The target is a DUF503 domain-containing protein from a Bacillota bacterium. The binding site is mostly helical, bordered by a short strand and a loop, and the binder is a 123-residue nanobody. All structures and outcomes here are computed predictions, untested by experiment.

Target sequence: MVVALMTLDLRLEAHSLKEKRMVVKSVLSRMHQRHNLSVYEASCHDVHNRACLAAAWVGPDPDSARRVLESVISLAEQAGAELLAQGLEFF

Starting nanobody: QVQLQESGGGLVQPGGSLRLSCAASGDISDNYIMGWYRQAPGHQRELVAVKDSEGTVLYTESVKGRFTISRDNARKMVYLQMNSLKPEDTAVYYCNAIDDDDDDEDLYGEEYWGQGTQVTVSS

Folding the sequences together gives this model.
Amino acid sequence: MVVALMTLDLRLEAHSLKEKRMVVKSVLSRMHQRHNLSVYEASCHDVHNRACLAAAWVGPDPDSARRVLESVISLAEQAGAELLAQGLEFF
Amino acid sequence: QVQLQESGGGLVQPGGSLRLSCAASGDISDNYIMGWYRQAPGHQRELVAVKDSEGTVLYTESVKGRFTISRDNARKMVYLQMNSLKPEDTAVYYCNAIDDDDDDEDLYGEEYWGQGTQVTVSS
Repeated sequence: MVVALMTLDLRLEAHSLKEKRMVVKSVLSRMHQRHNLSVYEASCHDVHNRACLAAAWVGPDPDSARRVLESVISLAEQAGAELLAQGLEFF
Repeated sequence: QVQLQESGGGLVQPGGSLRLSCAASGDISDNYIMGWYRQAPGHQRELVAVKDSEGTVLYTESVKGRFTISRDNARKMVYLQMNSLKPEDTAVYYCNAIDDDDDDEDLYGEEYWGQGTQVTVSS
């Protein structure tokens, strides 16, 4: 059993905070619903073209966490985001 | 529980037009984001257009100027008018909804997908 913290630093094509809110809401909702992640926008709140997301995950092993992270990155890209950086920490 | 039903897909020649419709039924709130994603064979699903209940719209760059999203909030409908269609627009188009009943600054809502409708642009 592992607990993981996943982080994504994303560039968005949003041109306003309202547009960003739609993209971020979609990505967070999808991450939560598909992977049962506890998710939130951790920083960059006042920057319309960037989102800094964090997710907590519990599961069987580190390889499973890495597959979830790959899926999460794909979910963000499907919403039009570009991955700038990623993180994965175990506890 | 919310259900989404798409309609309006079909076969069209390059330069042609189609209008997709999506109806949301069930217990969806007044504050929701609806729109369209598409998936071509061998590709991941990608955002096409989304619109929130207040009228904010976002399009993927490849469809700007050609596609127009609109909503009928009273009927919980979203539409995608697709003009100047190209072979690259060939995909299954999925309706998507995020029910954002955000009475406490919840950072996520409940997501729903339709079954998809095929759009084929071919000579």

Numbering runs sequentially along each chain, not by an antibody scheme. Edited residues always belong to the binder, and the residues they contact belong to the target. The starting nanobody is the first lead.

## Design 1: E54Q/I98Y/Y108L

CDR2 residue E54 forms a salt bridge with target K18. In CDR3, I98 rests on K25 and S26, and Y108 on L28, S29, H32 and V39. The variant is predicted to be far less able to bind. No reliable pose emerges, so the contacts cannot explain the loss.

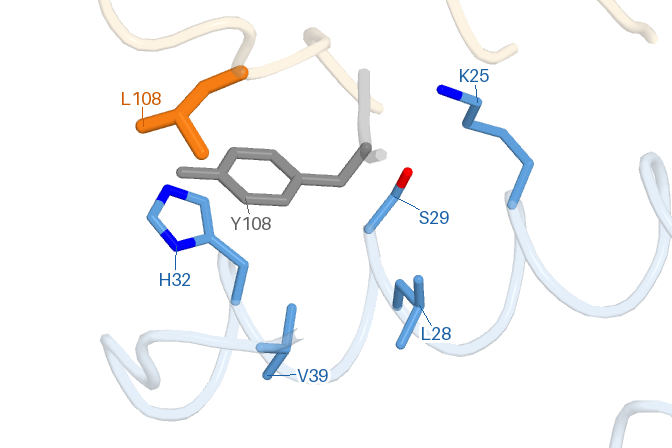
Y108L overlaid on the earlier pose near L28, S29, H32 and V39, with the old side chain gray, the new orange and target residues blue. Each close-up shows one of several predicted models, with close polar atoms joined by dashes; the discussion ignores those that don't recur across predictions.

## Design 2: D106Y

D106, in CDR3, makes a backbone hydrogen bond to target K25. The predicted affinity with tyrosine roughly equals that of the current lead, which is retained. Y106 finds no lasting contact, suggesting that the original bond is dispensable.

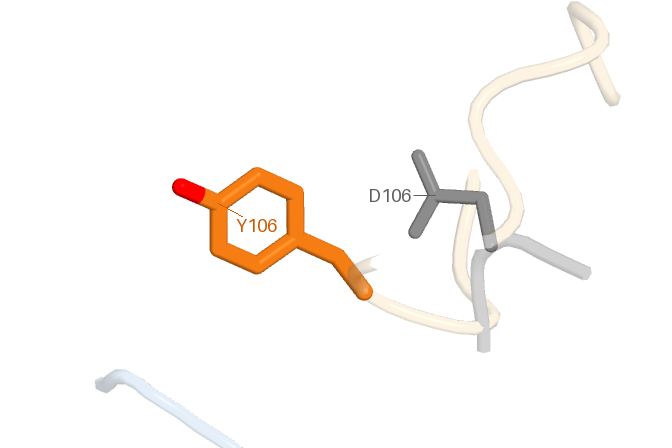
D106Y, with no target residue near enough to draw.

## Design 3: D52L/D100E/L107N

CDR2 residue D52 touches target M22, while in CDR3, D100 pairs with K25, and L107 contacts K25 and Y40. The modelled comparison strongly favors the current lead. The variant's placement is too uncertain to reveal why.

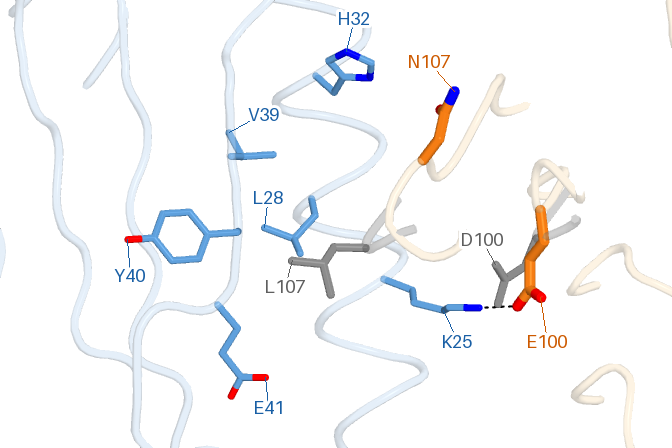
D100E and L107N near target K25, Y40 and E41.

## Design 4: K51R/I98Y/L107V

K51, in CDR2, only grazes target M22; I98 lies on K25 and S26, and L107 meets K25 and Y40. With these edits, binding is expected to be much poorer. Again no dependable pose results. I98Y is shared with design 1, making it a suspect, although it is not isolated.

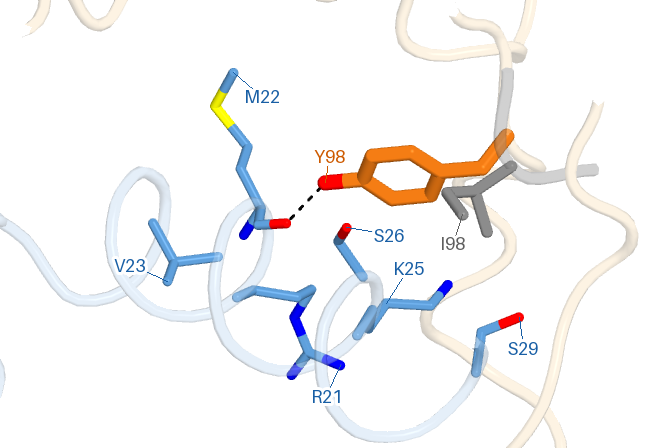
I98Y near target M22, K25 and S26.

## Design 5: E111V

CDR3 residue E111 forms a salt bridge with target R30 and a backbone hydrogen bond to Q33. The interface with valine is predicted to be more stable, and this becomes the current lead.

V111 keeps the backbone bond and packs against S29, R30 and Q33. Binder Y37 leaves R30, and binder R45 no longer sits near the like-charged target R34. An exposed salt bridge competes with water, so wider packing is plausibly worth more here.

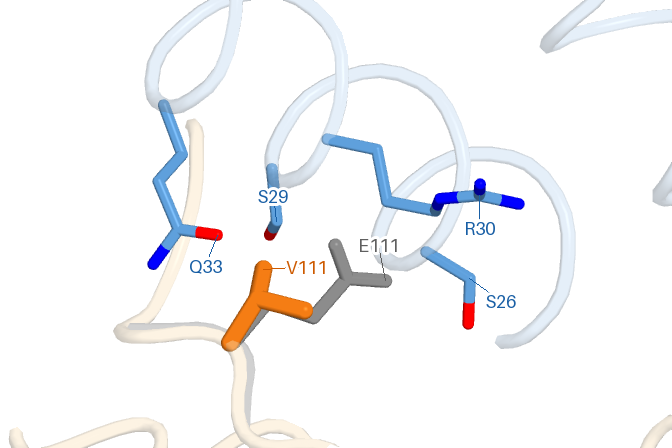
E111V beside target S29, R30 and Q33.

## Design 6: D52K

D52 lies against target M22. Lysine is predicted to leave the binder less able to bind. K52 still touches M22, so the contacts offer little explanation, but a long, positive side chain may suit a helix bearing K18, R21 and K25 poorly.

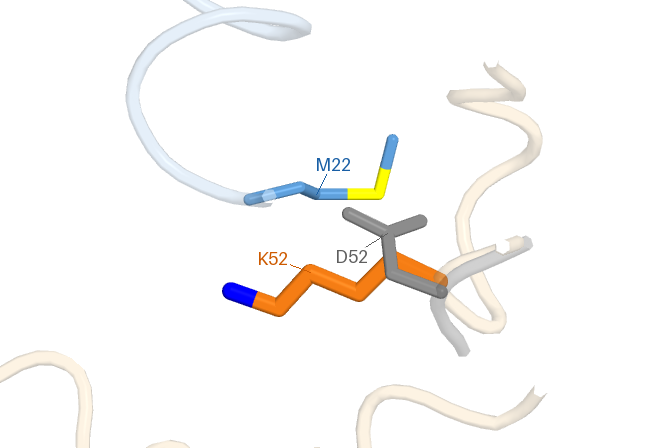
D52K beside target M22.

## Design 7: E105V/Y108P/V111E

In CDR3, E105 has no stable partner, Y108 covers target L28, S29, H32 and V39 and hydrogen-bonds to H32, and V111 contacts S29, R30 and Q33. The computed affinity trails the current lead's by a wide margin.

V105 reaches R21, P108 keeps the packing without the hydrogen bond, and E111 regains its salt bridge. Undoing the previous gain at position 111 probably contributes to the loss.

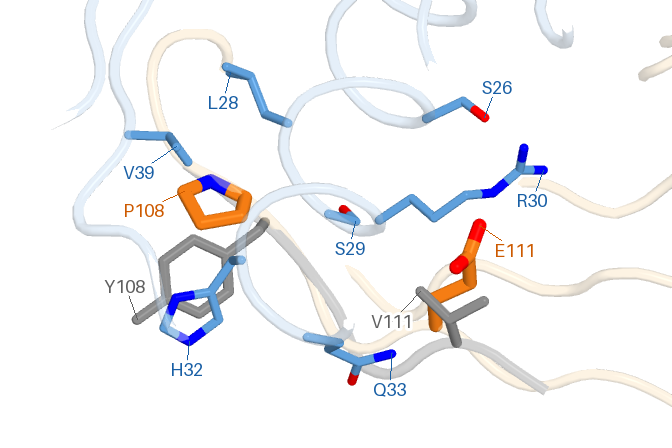
Y108P and V111E near target S29, R30, H32 and Q33.

## Design 8: V50T/L107D/E110L

CDR2 residue V50 touches target M22, L107 touches Y40, and CDR3 residue E110 has no steady partner. Predicted binding is about tied, and the current lead stays. T50 preserves its contact, and L110 makes none. D107 meets L28 and Y40 and hydrogen-bonds to the E41 backbone, a gain perhaps offset by placing an acid beside a glutamate.

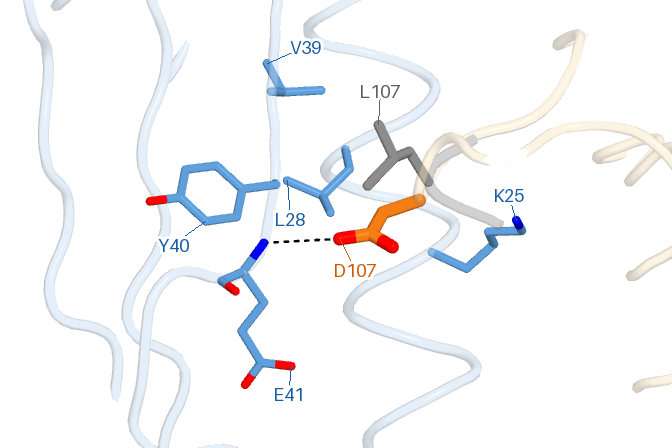
L107D near target L28, Y40 and E41.

## Design 9: E105V/D106N/Y108P

E105 lacks a partner, D106 makes a backbone bond to target K25, and Y108 spans L28, S29, H32 and V39. With these edits, binding is expected to be better, and all three enter the current lead.

V105 packs on V24 and K25, N106 contacts Y40 and hydrogen-bonds to the E41 backbone, and P108 retains S29, H32 and V39. Shedding two charges may help the loop settle, and proline may stiffen it. Unlike design 7, this one keeps V111 and includes N106, so either difference could matter.

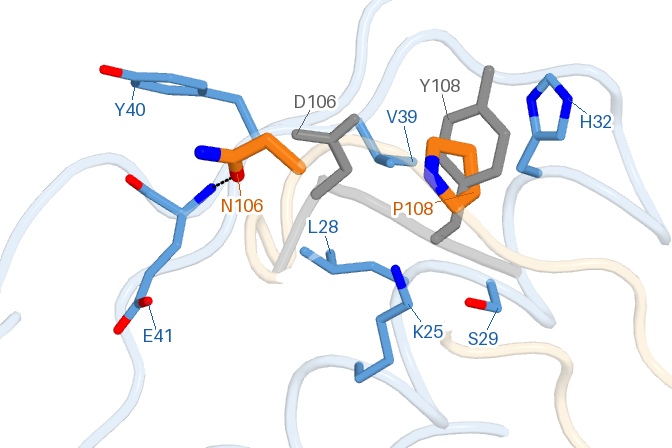
Y108P and D106N near target H32, V39, Y40 and E41.

## Design 10: I98Y/D104S/L107S

I98 rests on target S26, while CDR3 residues D104 and L107 make backbone bonds to K25. The modelled interface is much less stable. Y98 adds K25 packing and a hydrogen bond to the M22 backbone, S104 only packs on K25, and S107 loses contact. The bulky ring may displace the loop, which would fit all three I98Y designs, though each carries other edits.

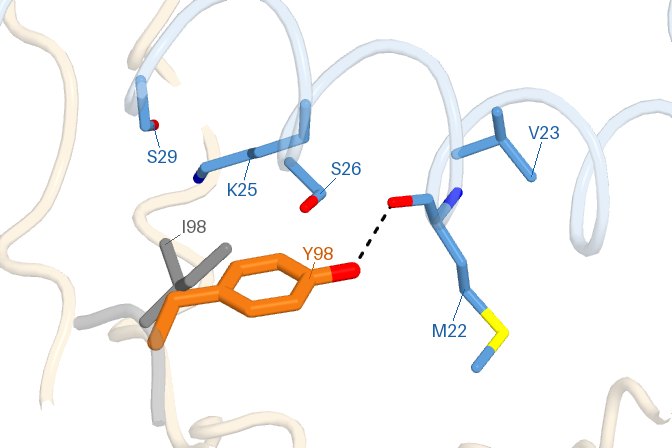
I98Y near target M22, K25 and S26.

## Design 11: V57A

V57, in CDR2, only brushes target E19 and M22. Alanine is predicted to leave the binder far less able to bind. A57 brushes the same residues, so direct contacts do not explain the drop; the valine may support the shape of CDR2.

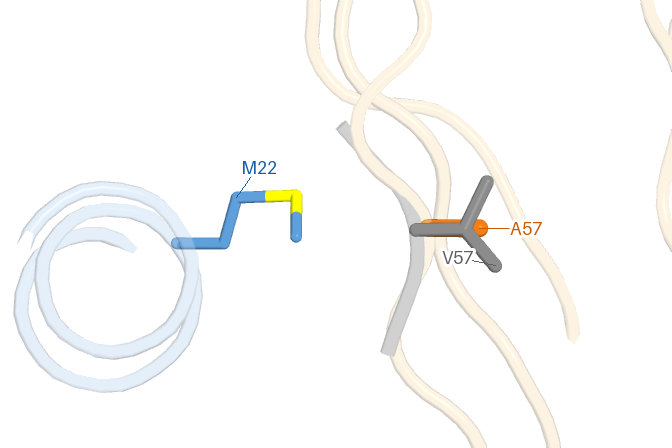
V57A near target M22.

## Design 12: D52H/V57Y/D100N

D52 touches target M22, V57 grazes E19 and M22, and D100 forms salt bridges with R21 and K25. The predicted affinity falls far below the current lead's. H52 and Y57 hardly reach M22, and N100 only skims K25. Losing both salt bridges is a plausible cause, though the CDR2 edits may contribute.

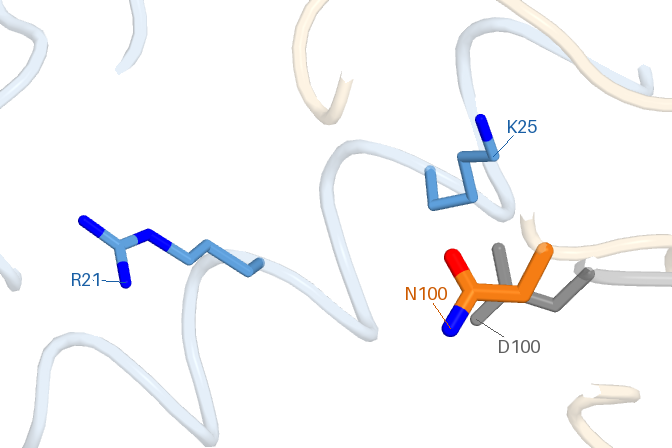
D100N near target R21 and K25.

## Design 13: I33Y/T56N/V105L

CDR1 residue I33 lies on target M22 and K25, CDR2 residue T56 on K18, E19 and M22, and V105 on V24 and K25. In predicted binding, the current lead has the advantage. Y33 adds a hydrogen bond to R21, but N56 keeps only K18, and L105 merely grazes R21. The lost packing may outweigh the new bond.

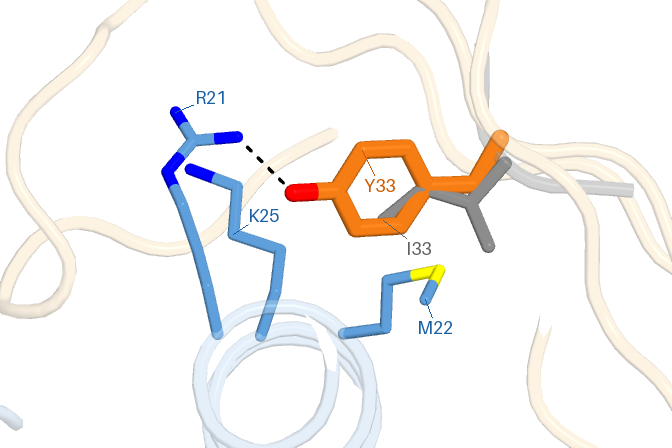
I33Y beside target R21, M22 and K25.

## Design 14: L58F/E110Q/V111S

CDR2 residue L58 lightly touches target A14, E19, M22 and V23, E110 grazes Q33, and V111 packs on S29, R30 and Q33. With these edits, binding is expected to be much poorer. F58 settles against E13, A14, E19 and V23, Q110 loses contact, and S111 keeps only the backbone bond. This is consistent with nonpolar packing mattering at position 111.

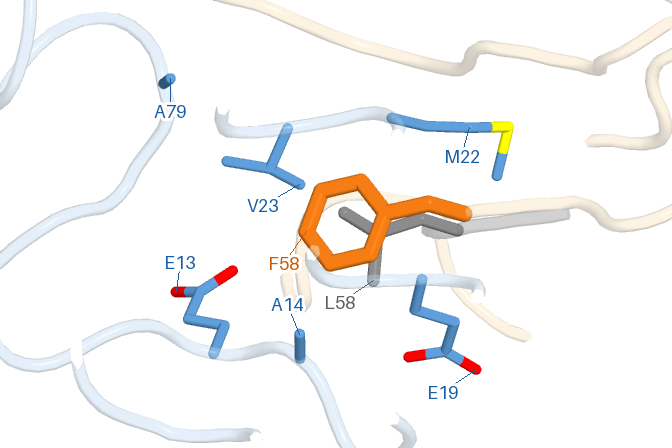
L58F near target E13, A14, E19 and V23.

## Design 15: D52N/V57A/L107V

D52 contacts target M22, V57 brushes E19 and M22, and L107 makes a backbone bond to K25. The interface is predicted to be more stable, and all three edits join the current lead.

The edited positions keep their contacts, while binder E110 gains a hydrogen bond to Q33 and P108 leaves S29 and V39. These shifts do not clearly explain the gain. V57A alone was strongly unfavorable, so its effect evidently depends on the accompanying edits.

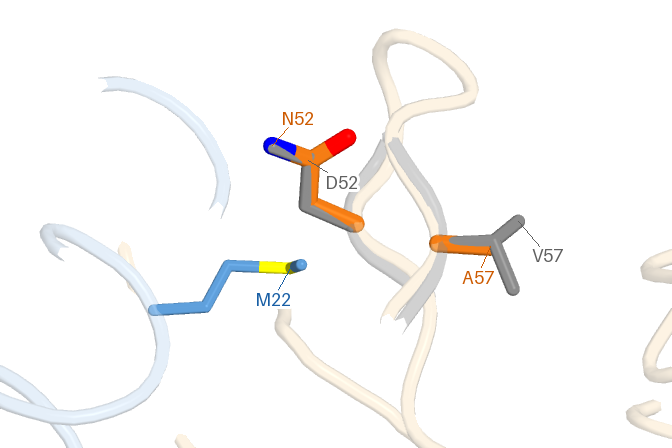
D52N and V57A near target M22.

## Design 16: K51R/T56Y/D102G

K51 grazes target M22, T56 contacts K18, E19 and M22, and CDR3 residue D102 makes a backbone bond to R21. The variant is predicted to bind less well. R51 and G102 preserve their contacts, but Y56 retains only K18, and binder D103 and E110 lose hydrogen bonds. As in design 13, replacing T56 sheds packing, which may contribute.

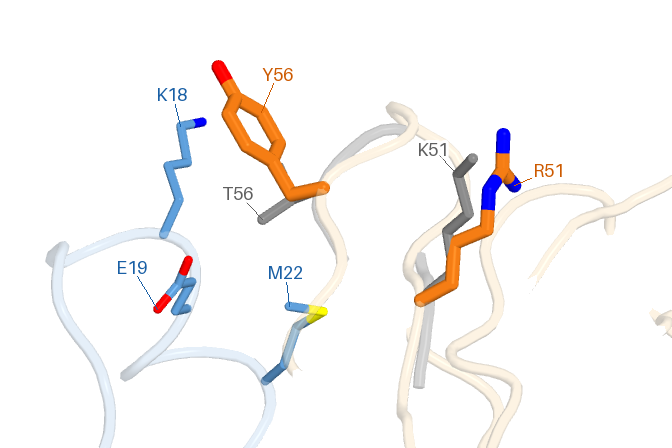
T56Y and K51R near target K18, E19 and M22.

## The final design and what the target favors

Design 15 is the best overall, predicted to bind far better than the start. It carries D52N/V57A/E105V/D106N/L107V/Y108P/E111V.

Final sequence: QVQLQESGGGLVQPGGSLRLSCAASGDISDNYIMGWYRQAPGHQRELVAVKNSEGTALYTESVKGRFTISRDNARKMVYLQMNSLKPEDTAVYYCNAIDDDDDDVNVPGEVYWGQGTQVTVSS

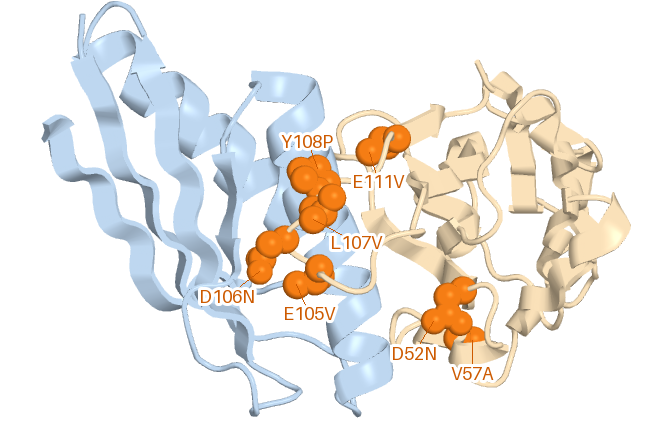
The final complex, with the target pale blue, the binder pale orange and changed side chains as orange spheres.

The predictions favor compact binder side chains along the target helix around M22, K25 and S26: I33, V50, N52, T56 and I98. They favor an acid at binder position 100 facing R21 and K25, and valine at 111 against S29, R30 and Q33, the only gain traced to a single edit. Binder V105, N106 and P108 are favored as a set, meeting V24, the Y40–E41 strand and H32. The unedited framework residues Q44, R45 and L47 hold target Q78 and its neighbors, and W113 rests on R30.

The predictions argue against lysine at binder position 52, glutamate at 111 and V57A on its own. More tentatively, because these edits came in groups, they disfavor tyrosine at 98, serine at 111, and replacing T56 or neutralizing D100.